Target, the RNA-binding protein KhpA from Chloroflexota: MAETSDRNEEDTRDFSDEDGSPVDAMREMIEYIARALASNPDNVSVTDEGDGDHIFLRLSVDDEDKGKVIGRNGRVAQSMRSLLRVAAVKTDTRVSLEID

Starting nanobody, numbered sequentially along its chain: QVQLVETGGGLVQTGGSLRLSCKASGRVSSLRAMGWFRQAPGKERDFVAKIGLRDGSTTYADSVKGRFTISRDNASNMVYLLMNNLKPEDTAVYYCAATQSGPLNPYNPSLYQYWGQGTQVTVSS

Predicted structure:
């Protein structure tokens, strides 16, 4: 259940609001995993785009870390996509992961 | 999607001060950090300052430490850059930048996905 509903004062969201949306949780999950695997965790970024029907996450890492986030035979990337697929079912959304 | 609009640039004499403002609009609650970069003619875009939007933490380029202050007003979705004791070397187009990721290497402009149009700051002798 998303906790980002509007109030009767219209839209009061600002910088300091905690955004508990499922998309933010998915992005943070991928960010955490990629930082744990990367030699250069400070150069990891994860962003989201898309509309309410299909969310695209984009993971960017240094070139030397690409193999670490993809893994042998793509197994790490497949695992991240599986976790996103399960999370997306709960929120009735479609999520794709693109690795830079 | 996020839009950023800078204001406050202009012409100022050496030793003077300016305050740049950046208004963020759109999906601002997803932002984790904002900052300022600058680009002088013929040079690459250089980091100036960054502020974490959740924790208020700040990072400055060595060349501006003690002279520039980055700050935020969460209620108005504004980030500011107060520039004191300006020098001719500070002349540049200043860009506001934002990211949904953090913590991150603040010096790397590729890690910021949202950018403003830029505002010119010119410091005369």
């Amino acid at each position: 259940m998303a906790e980002t509903s509007d109030r009767n004062e219209e839209d009061t969201r600002d910088f300091s609001d905690e955004d508990g949306s499922p998309v933010d949780a998915m992005r943070e999950m991928i960010e955490y995993i990629a930082r744990a695997l990367a030699s250069n965790p400070d150069n990891v970024s994860v962003t989201d785009e898309g509309d309410g029907d299909h969310i695209f996450l984009r993971l960017s890492v240094d070139d030397e870390d690409k193999g670490k986030v993809i893994g042998r035979n793509g197994r790490v990337a497949q695992s991240m996509r599986s976790l996103l697929r399960v999370a997306a079912v709960k929120t009735d959304t479609r999520v794709s992961l693109e690795i830079d | 999607q996020v839009q950023l609009v800078e204001t406050g640039g202009g012409l100022v004499q050496t030793g003077g001060s300016l305050r740049l403002s950046c208004k963020a609009s759109g999906r601002v609650s997803s932002l984790r950090a904002m900052g300022w970069f600058r680009q002088a003619p013929g040079k690459e875009r250089d980091f100036v300052a960054k502020i974490g939007l959740r924790d208020g933490s700040t990072t400055y380029a060595d060349s501006v430490k003690g002279r520039f202050t980055i700050s935020r007003d969460n209620a108005s979705n504004m980030v500011y850059l107060l520039m004191n004791n300006l020098k001719p070397e500070d002349t540049a187009v200043y860009y506001c930048a934002a990211t949904q990721s953090g913590p991150l290497n603040p010096y790397n402009p590729s890690l910021y996905q949202y950018w403003g149009q830029g505002t010119q700051v010119t410091v005369s002798s």

All structures and binding outcomes here are computed predictions, not measurements.

## Candidate 1: G102T

True or false: G102T in CDR3 is predicted to cost the binder some binding. False; predicted binding is retained. Glycine's backbone hydrogen-bonds to target E31 and R35, while threonine keeps only the R35 bond. Gains elsewhere, including a salt bridge from binder R54 to target E18, may compensate. G102 stays.

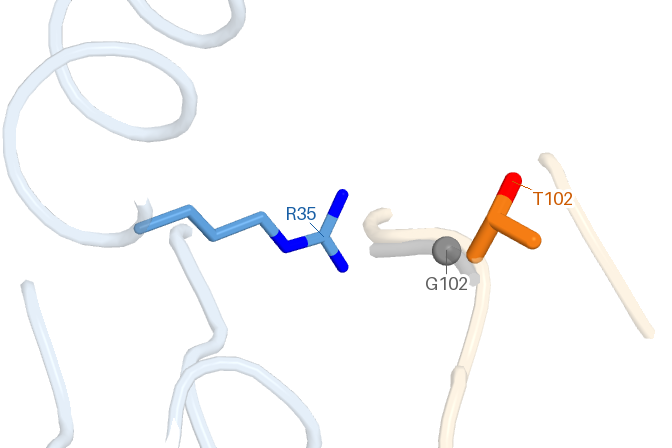
G102T beside target R35, with the old side chain gray, the new one orange and target residues blue. Only one of the repeated predictions is pictured each time, with dashes for its possible hydrogen bonds; some don't hold up in repeat predictions, and the text doesn't count them.

## Candidate 2: L104Y

Might L104Y in CDR3 be expected to bind more poorly? No; it should bind better. Leucine only grazes target D42, whereas tyrosine lies against E31, R35 and D42 and hydrogen-bonds to E31. A broad ring with a polar tip seems well suited to this charged surface. Y104 is carried forward.

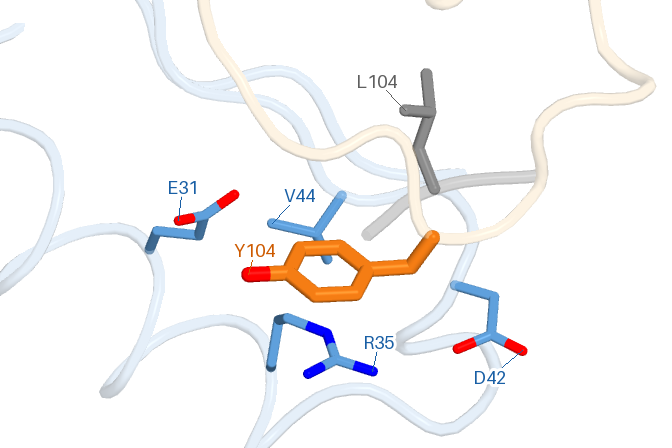
L104Y with target E31, R35, D42 and V44.

## Candidate 3: G52S

Is the binder predicted to be worse after G52S in CDR2 than the best design so far? No, it binds about the same in the model. Neither residue makes lasting contact with the target, and the loss of binder R32's salt bridge to target E28 has little apparent cost. G52 stays.

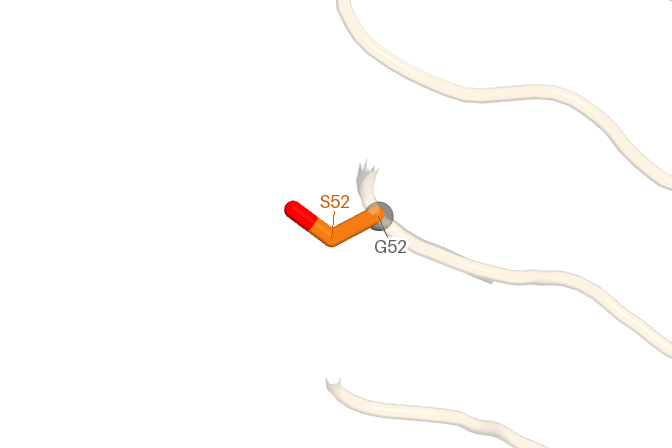
G52S, with no target residue near enough to draw.

## Candidate 4: L53I

Is L53I in CDR2 a predicted improvement? No, it is on par. Both side chains rest against target F15, whose aromatic ring apparently accepts either hydrophobic shape. L53 stays.

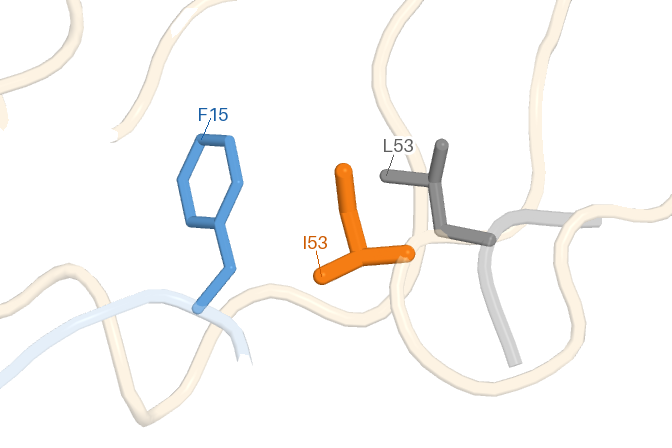
L53I with target F15.

## Candidate 5: R32S, Q100L, S101R, Y104Q

True or false: R32S in CDR1, with Q100L, S101R and Y104Q in CDR3, would weaken predicted binding. True, by a large margin, and no reliable complex emerges. Binder R32 had formed salt bridges with target D24 and E28, Q100 had hydrogen-bonded to D48, and S101 and Y104 to E31. With all these polar anchors changed together, this candidate cannot single out a cause. It is dropped.

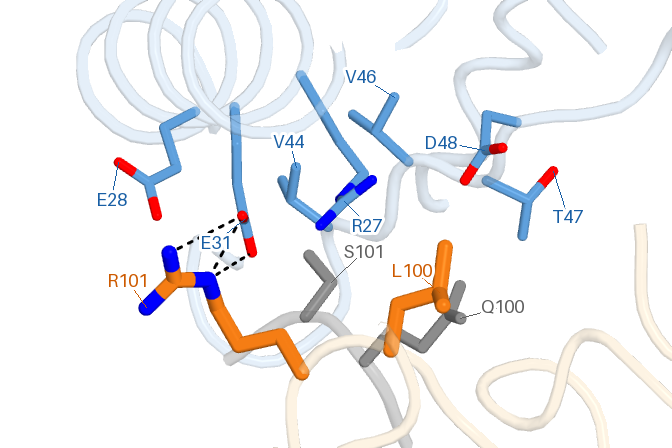
S101R and Q100L with target R27, E28, E31, V44 and V46 to D48.

## Candidate 6: N105S

Might N105S in CDR3 be expected to bind more poorly? Yes, poorer binding is expected. Asparagine sits against target D42, bonds with it backbone to backbone, and hydrogen-bonds to N43. Serine merely brushes both, probably because it is too short to engage this loop. N105 stays.

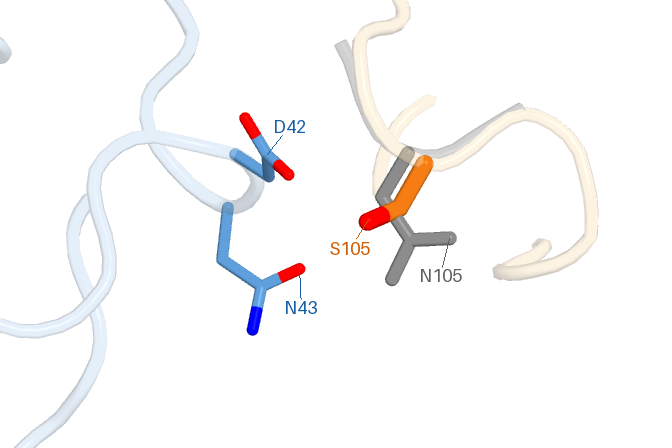
N105S with target D42 and N43.

## Candidate 7: R27D, V28F, S30E, G102D

Is the binder predicted to be worse after R27D, V28F and S30E in CDR1 and G102D in CDR3? Yes, far worse, and the model cannot place it with confidence. Binder R27 had paired with target D48, V28 had touched D14 and F15, and the backbones of S30 and G102 had bonded to target R27 and E31, respectively. Adding acids opposite an acidic surface plausibly causes repulsion, though the bulkier F28 could also contribute. None is kept.

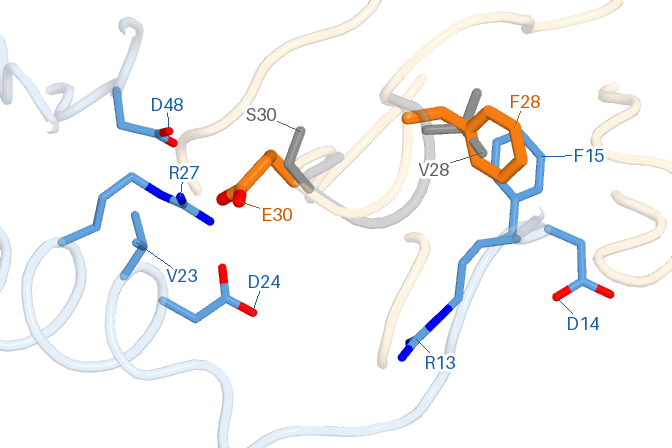
V28F and S30E laid onto the earlier design's pose, with target R13 to F15, V23, D24, R27 and D48.

## Candidate 8: V28W, L53V, Y104R, N105S

Is the combination of V28W, L53V, Y104R and N105S a predicted improvement? No, it is a large step backward. The binder shifts, and positions 28 and 53 lose target F15, as do framework residues A24 and M34. R104 gives up tyrosine's bond to target E31 and sits near the like-charged R35, while S105 loses the bond to N43. N105S is unfavorable alone, but the other edits' shares are unknown. All are dropped.

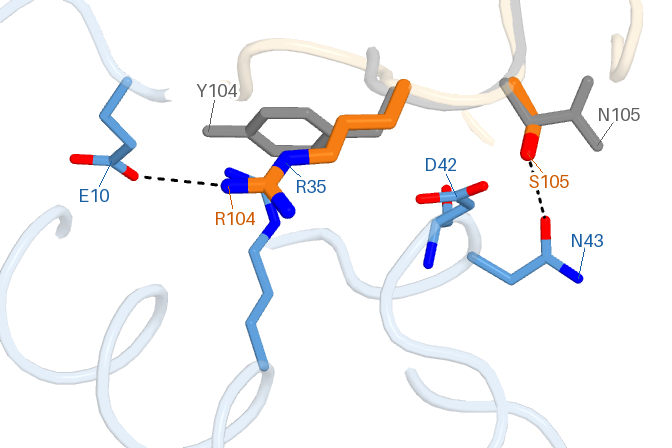
Y104R and N105S, with the old binder laid onto the new pose, near target E10, R35, D42 and N43.

## Candidate 9: V28A, G102N, P103V, Y107P

True or false: V28A in CDR1, with G102N, P103V and Y107P in CDR3, would cost predicted binding. False; the model shows a gain. A28 lets go of target D14 but keeps F15. N102 lies against target E31 and hydrogen-bonds to it, where glycine offered only backbone. Positions 103 and 107 make no persistent contact before or after.

Nearby, binder R27 gains a salt bridge to target E18 and S29 gains backbone bonds to S16 and D17, although some CDR3 contacts are lost. A closer fit of CDR1 may help, but no single edit can take the credit. All four are carried forward.

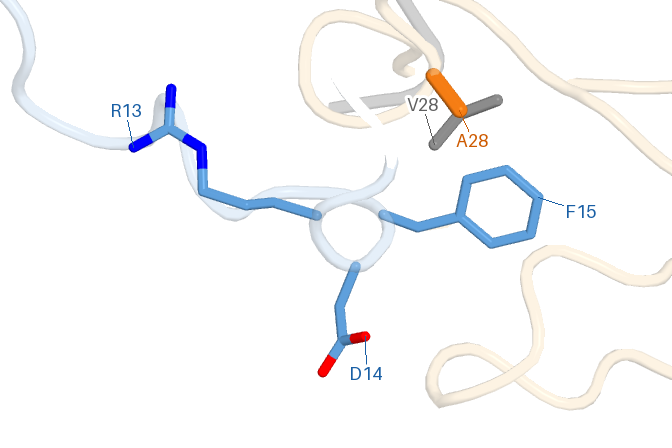
V28A with target R13, D14 and F15.

## Candidate 10: L111I

Might L111I in CDR3 be expected to bind more poorly? Yes, it should bind less well. Leucine nestles against target N43, while isoleucine only skims D42, N43 and S45. Branching closer to the backbone probably spoils the fit. L111 stays.

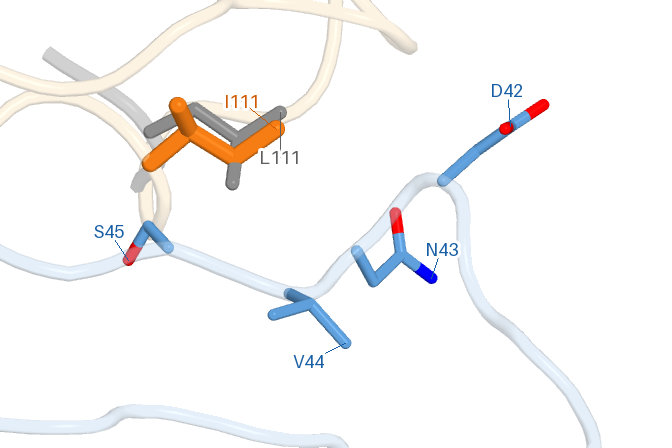
L111I with target D42 to S45.

## Candidate 11: R27M

Is the binder predicted to be worse after R27M in CDR1? Yes, it binds worse in the model. Arginine forms salt bridges with target E18 and D48, despite the target's own R27 nearby. Uncharged methionine finds no stable partner, and binder S29 loses its backbone bonds to target S16 and D17. The positive charge seems to help secure CDR1, so R27 stays.

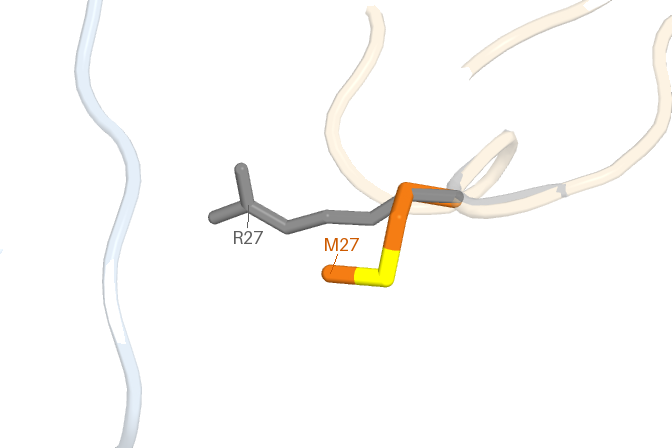
R27M, with the old binder laid onto the new pose and no target residue near enough to draw.

## Candidate 12: L31F

Is L31F in CDR1 a predicted improvement? No, it is a step backward. Both residues contact target F15, but binder S29 loses its hydrogen bond to target E18. The larger ring may nudge the loop, though the contacts explain little. L31 stays.

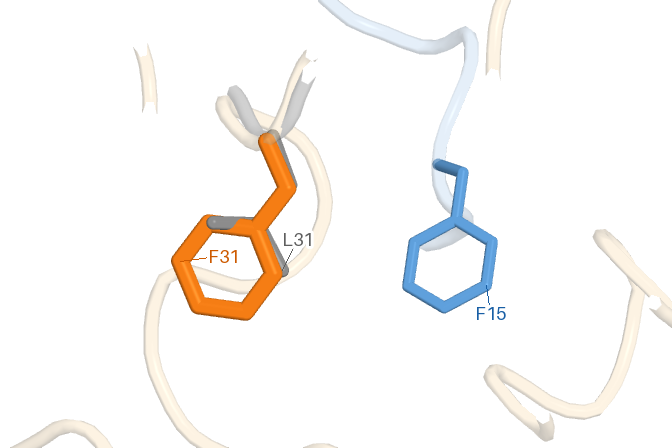
L31F with target F15.

## Candidate 13: A28V, M34V, N102I, Y104L

True or false: A28V, M34V, N102I and Y104L together would reduce predicted binding. True, and the loss is large. V28 regains target D14, but V34 loses methionine's contact with F15. I102 can bond to target E31 and R35 only through its backbone, and L104 loses E31 altogether. CDR1 also gives up bonds to target S16, D17 and E18. Y104L reverses an earlier gain and probably contributes, but the effects are not separated. None is kept.

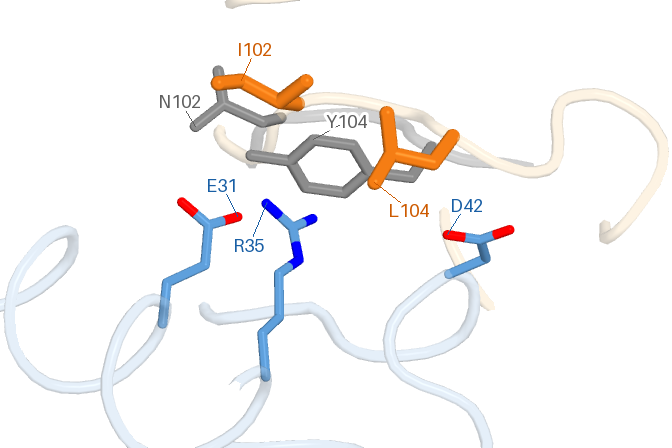
Y104L and N102I with target E31, R35 and D42.

## Candidate 14: S29G

Might S29G in CDR1 be expected to bind more poorly? No; it should bind better. Serine hydrogen-bonds to target D11 and E18 and to the backbone from S16 to E18. Glycine keeps only the backbone bond to E18, while binder L53 gains one to target S16. The contacts alone do not explain the gain; glycine's flexibility may let the loops settle with less strain. G29 is carried forward.

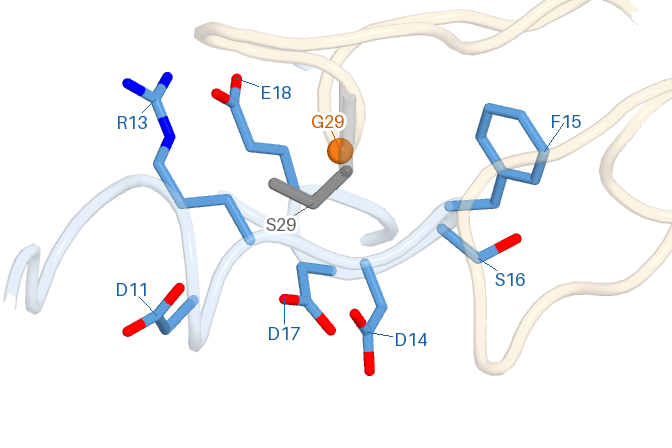
S29G with target D11 and R13 to E18.

## Candidate 15: S101R

Is the binder predicted to be worse after S101R in CDR3? Yes, far worse, with no dependable binding arrangement. Serine fits against target S45 and hydrogen-bonds to E31 and the backbone of V46. Arginine is probably too long for this spot, even with an acid nearby. This edit alone could account for the outcome of candidate 5. S101 stays.

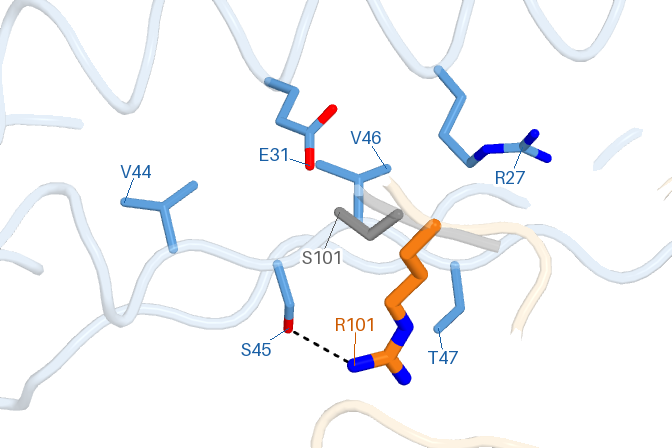
S101R with target R27, E31 and V44 to T47.

## Candidate 16: Y104D

Is Y104D in CDR3 a predicted improvement? No, it is a major setback. Aspartate gains a salt bridge to target R35, but loses tyrosine's hydrogen bond to E31 and brings negative charge close to D42. With both charges present on the target here, a large neutral side chain seems to fit best. Y104 stays.

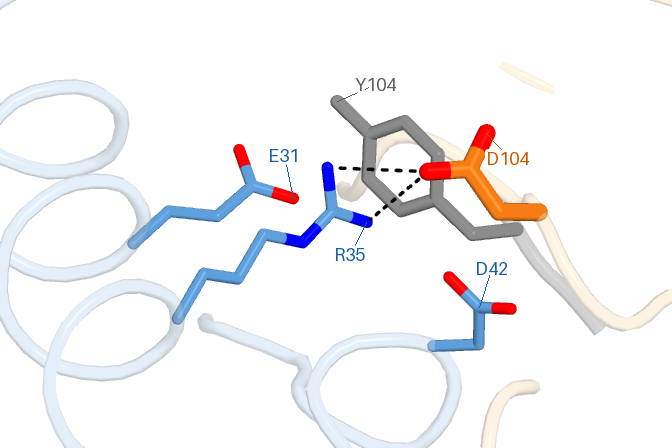
Y104D with target E31, R35 and D42.

## Candidate 17: Q113Y

True or false: Q113Y in CDR3 would sacrifice some predicted binding. False; it holds about level. Both residues lean on target T47, and the ring finds no additional partner, which suggests a tolerant position. Q113 stays.

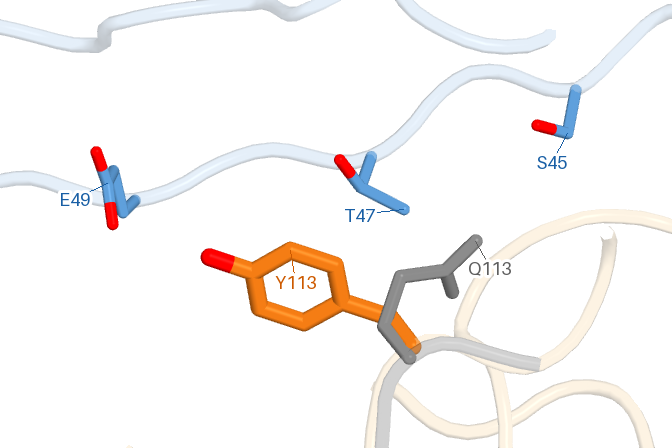
Q113Y with target S45, T47 and E49.

## Candidate 18: R32K

Might R32K in CDR1 be expected to bind more poorly? No; binding should be similar. Lysine preserves the salt bridges to target D24 and E28, so a long, positive side chain appears to be enough. R32 stays.

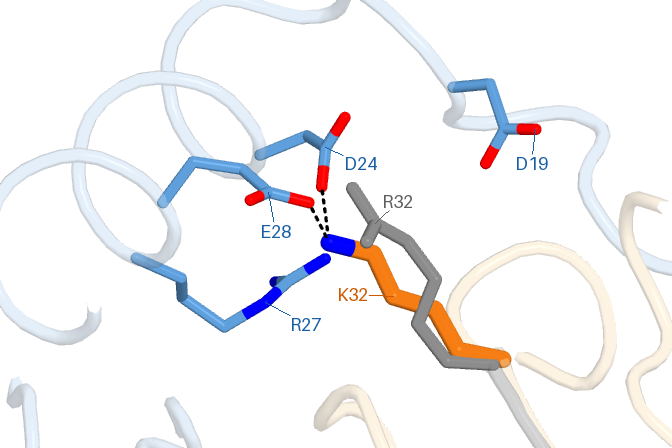
R32K with target D19, D24, R27 and E28.

## Candidate 19: G29E

Is the binder predicted to be worse after G29E in CDR1? Yes, it binds worse in the model. The position's backbone bond moves from target E18 to S16, and binder L53 loses its own bond to S16. Glutamate adds bulk and negative charge beside an acidic loop, and either could explain the decline. G29 stays.

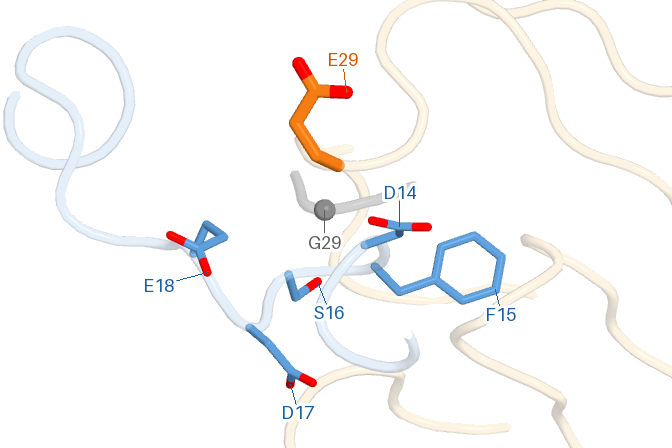
G29E with target D14 to E18.

## What the predictions favor

The best design overall is candidate 14, which carries V28A, S29G, G102N, P103V, L104Y and Y107P. It has a confidently modelled interface and is predicted to bind far better than the starting nanobody.

Its sequence: QVQLVETGGGLVQTGGSLRLSCKASGRAGSLRAMGWFRQAPGKERDFVAKIGLRDGSTTYADSVKGRFTISRDNASNMVYLLMNNLKPEDTAVYYCAATQSNVYNPPNPSLYQYWGQGTQVTVSS

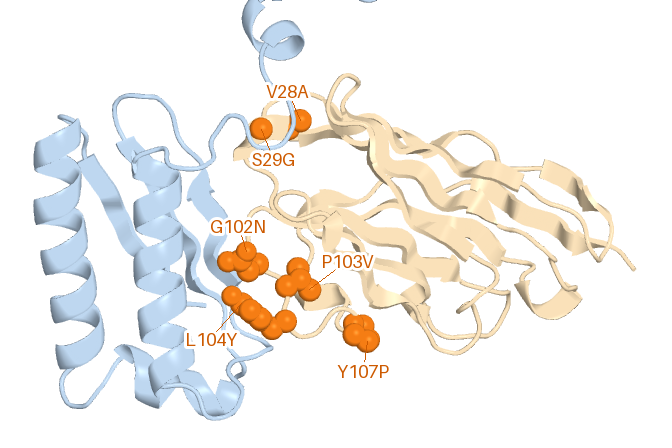
The final complex, with the target pale blue, the binder pale orange and side chains that differ from the start as orange spheres.

The predictions favor a hydrophobic cradle for target F15, formed by binder A24, A28, M34, L53 and V79. Isoleucine also serves at 53, but phenylalanine at 31 is unfavorable. Beside the target's acidic loop, glycine at 29 does better than serine or glutamate. Positive side chains suit binder position 27, facing target E18 and D48, and position 32, facing D24 and E28, where arginine and lysine both work.

In CDR3, the models favor neutral hydrogen-bonding side chains: Q100 at target D48, a small S101 at E31 and V46, N102 at E31, and N105 at N43. Tyrosine is preferred at 104, spanning target E31, R35 and D42, and leucine at 111, against N43. Positions 52 and 113 tolerate the edits tried.

The predictions argue against removing the charge at binder position 27, putting arginine at 101, shortening N105, or placing acids at 29 or 104. Although the target surface is largely acidic, positive charge appears useful only where the side chain has room to reach a partner.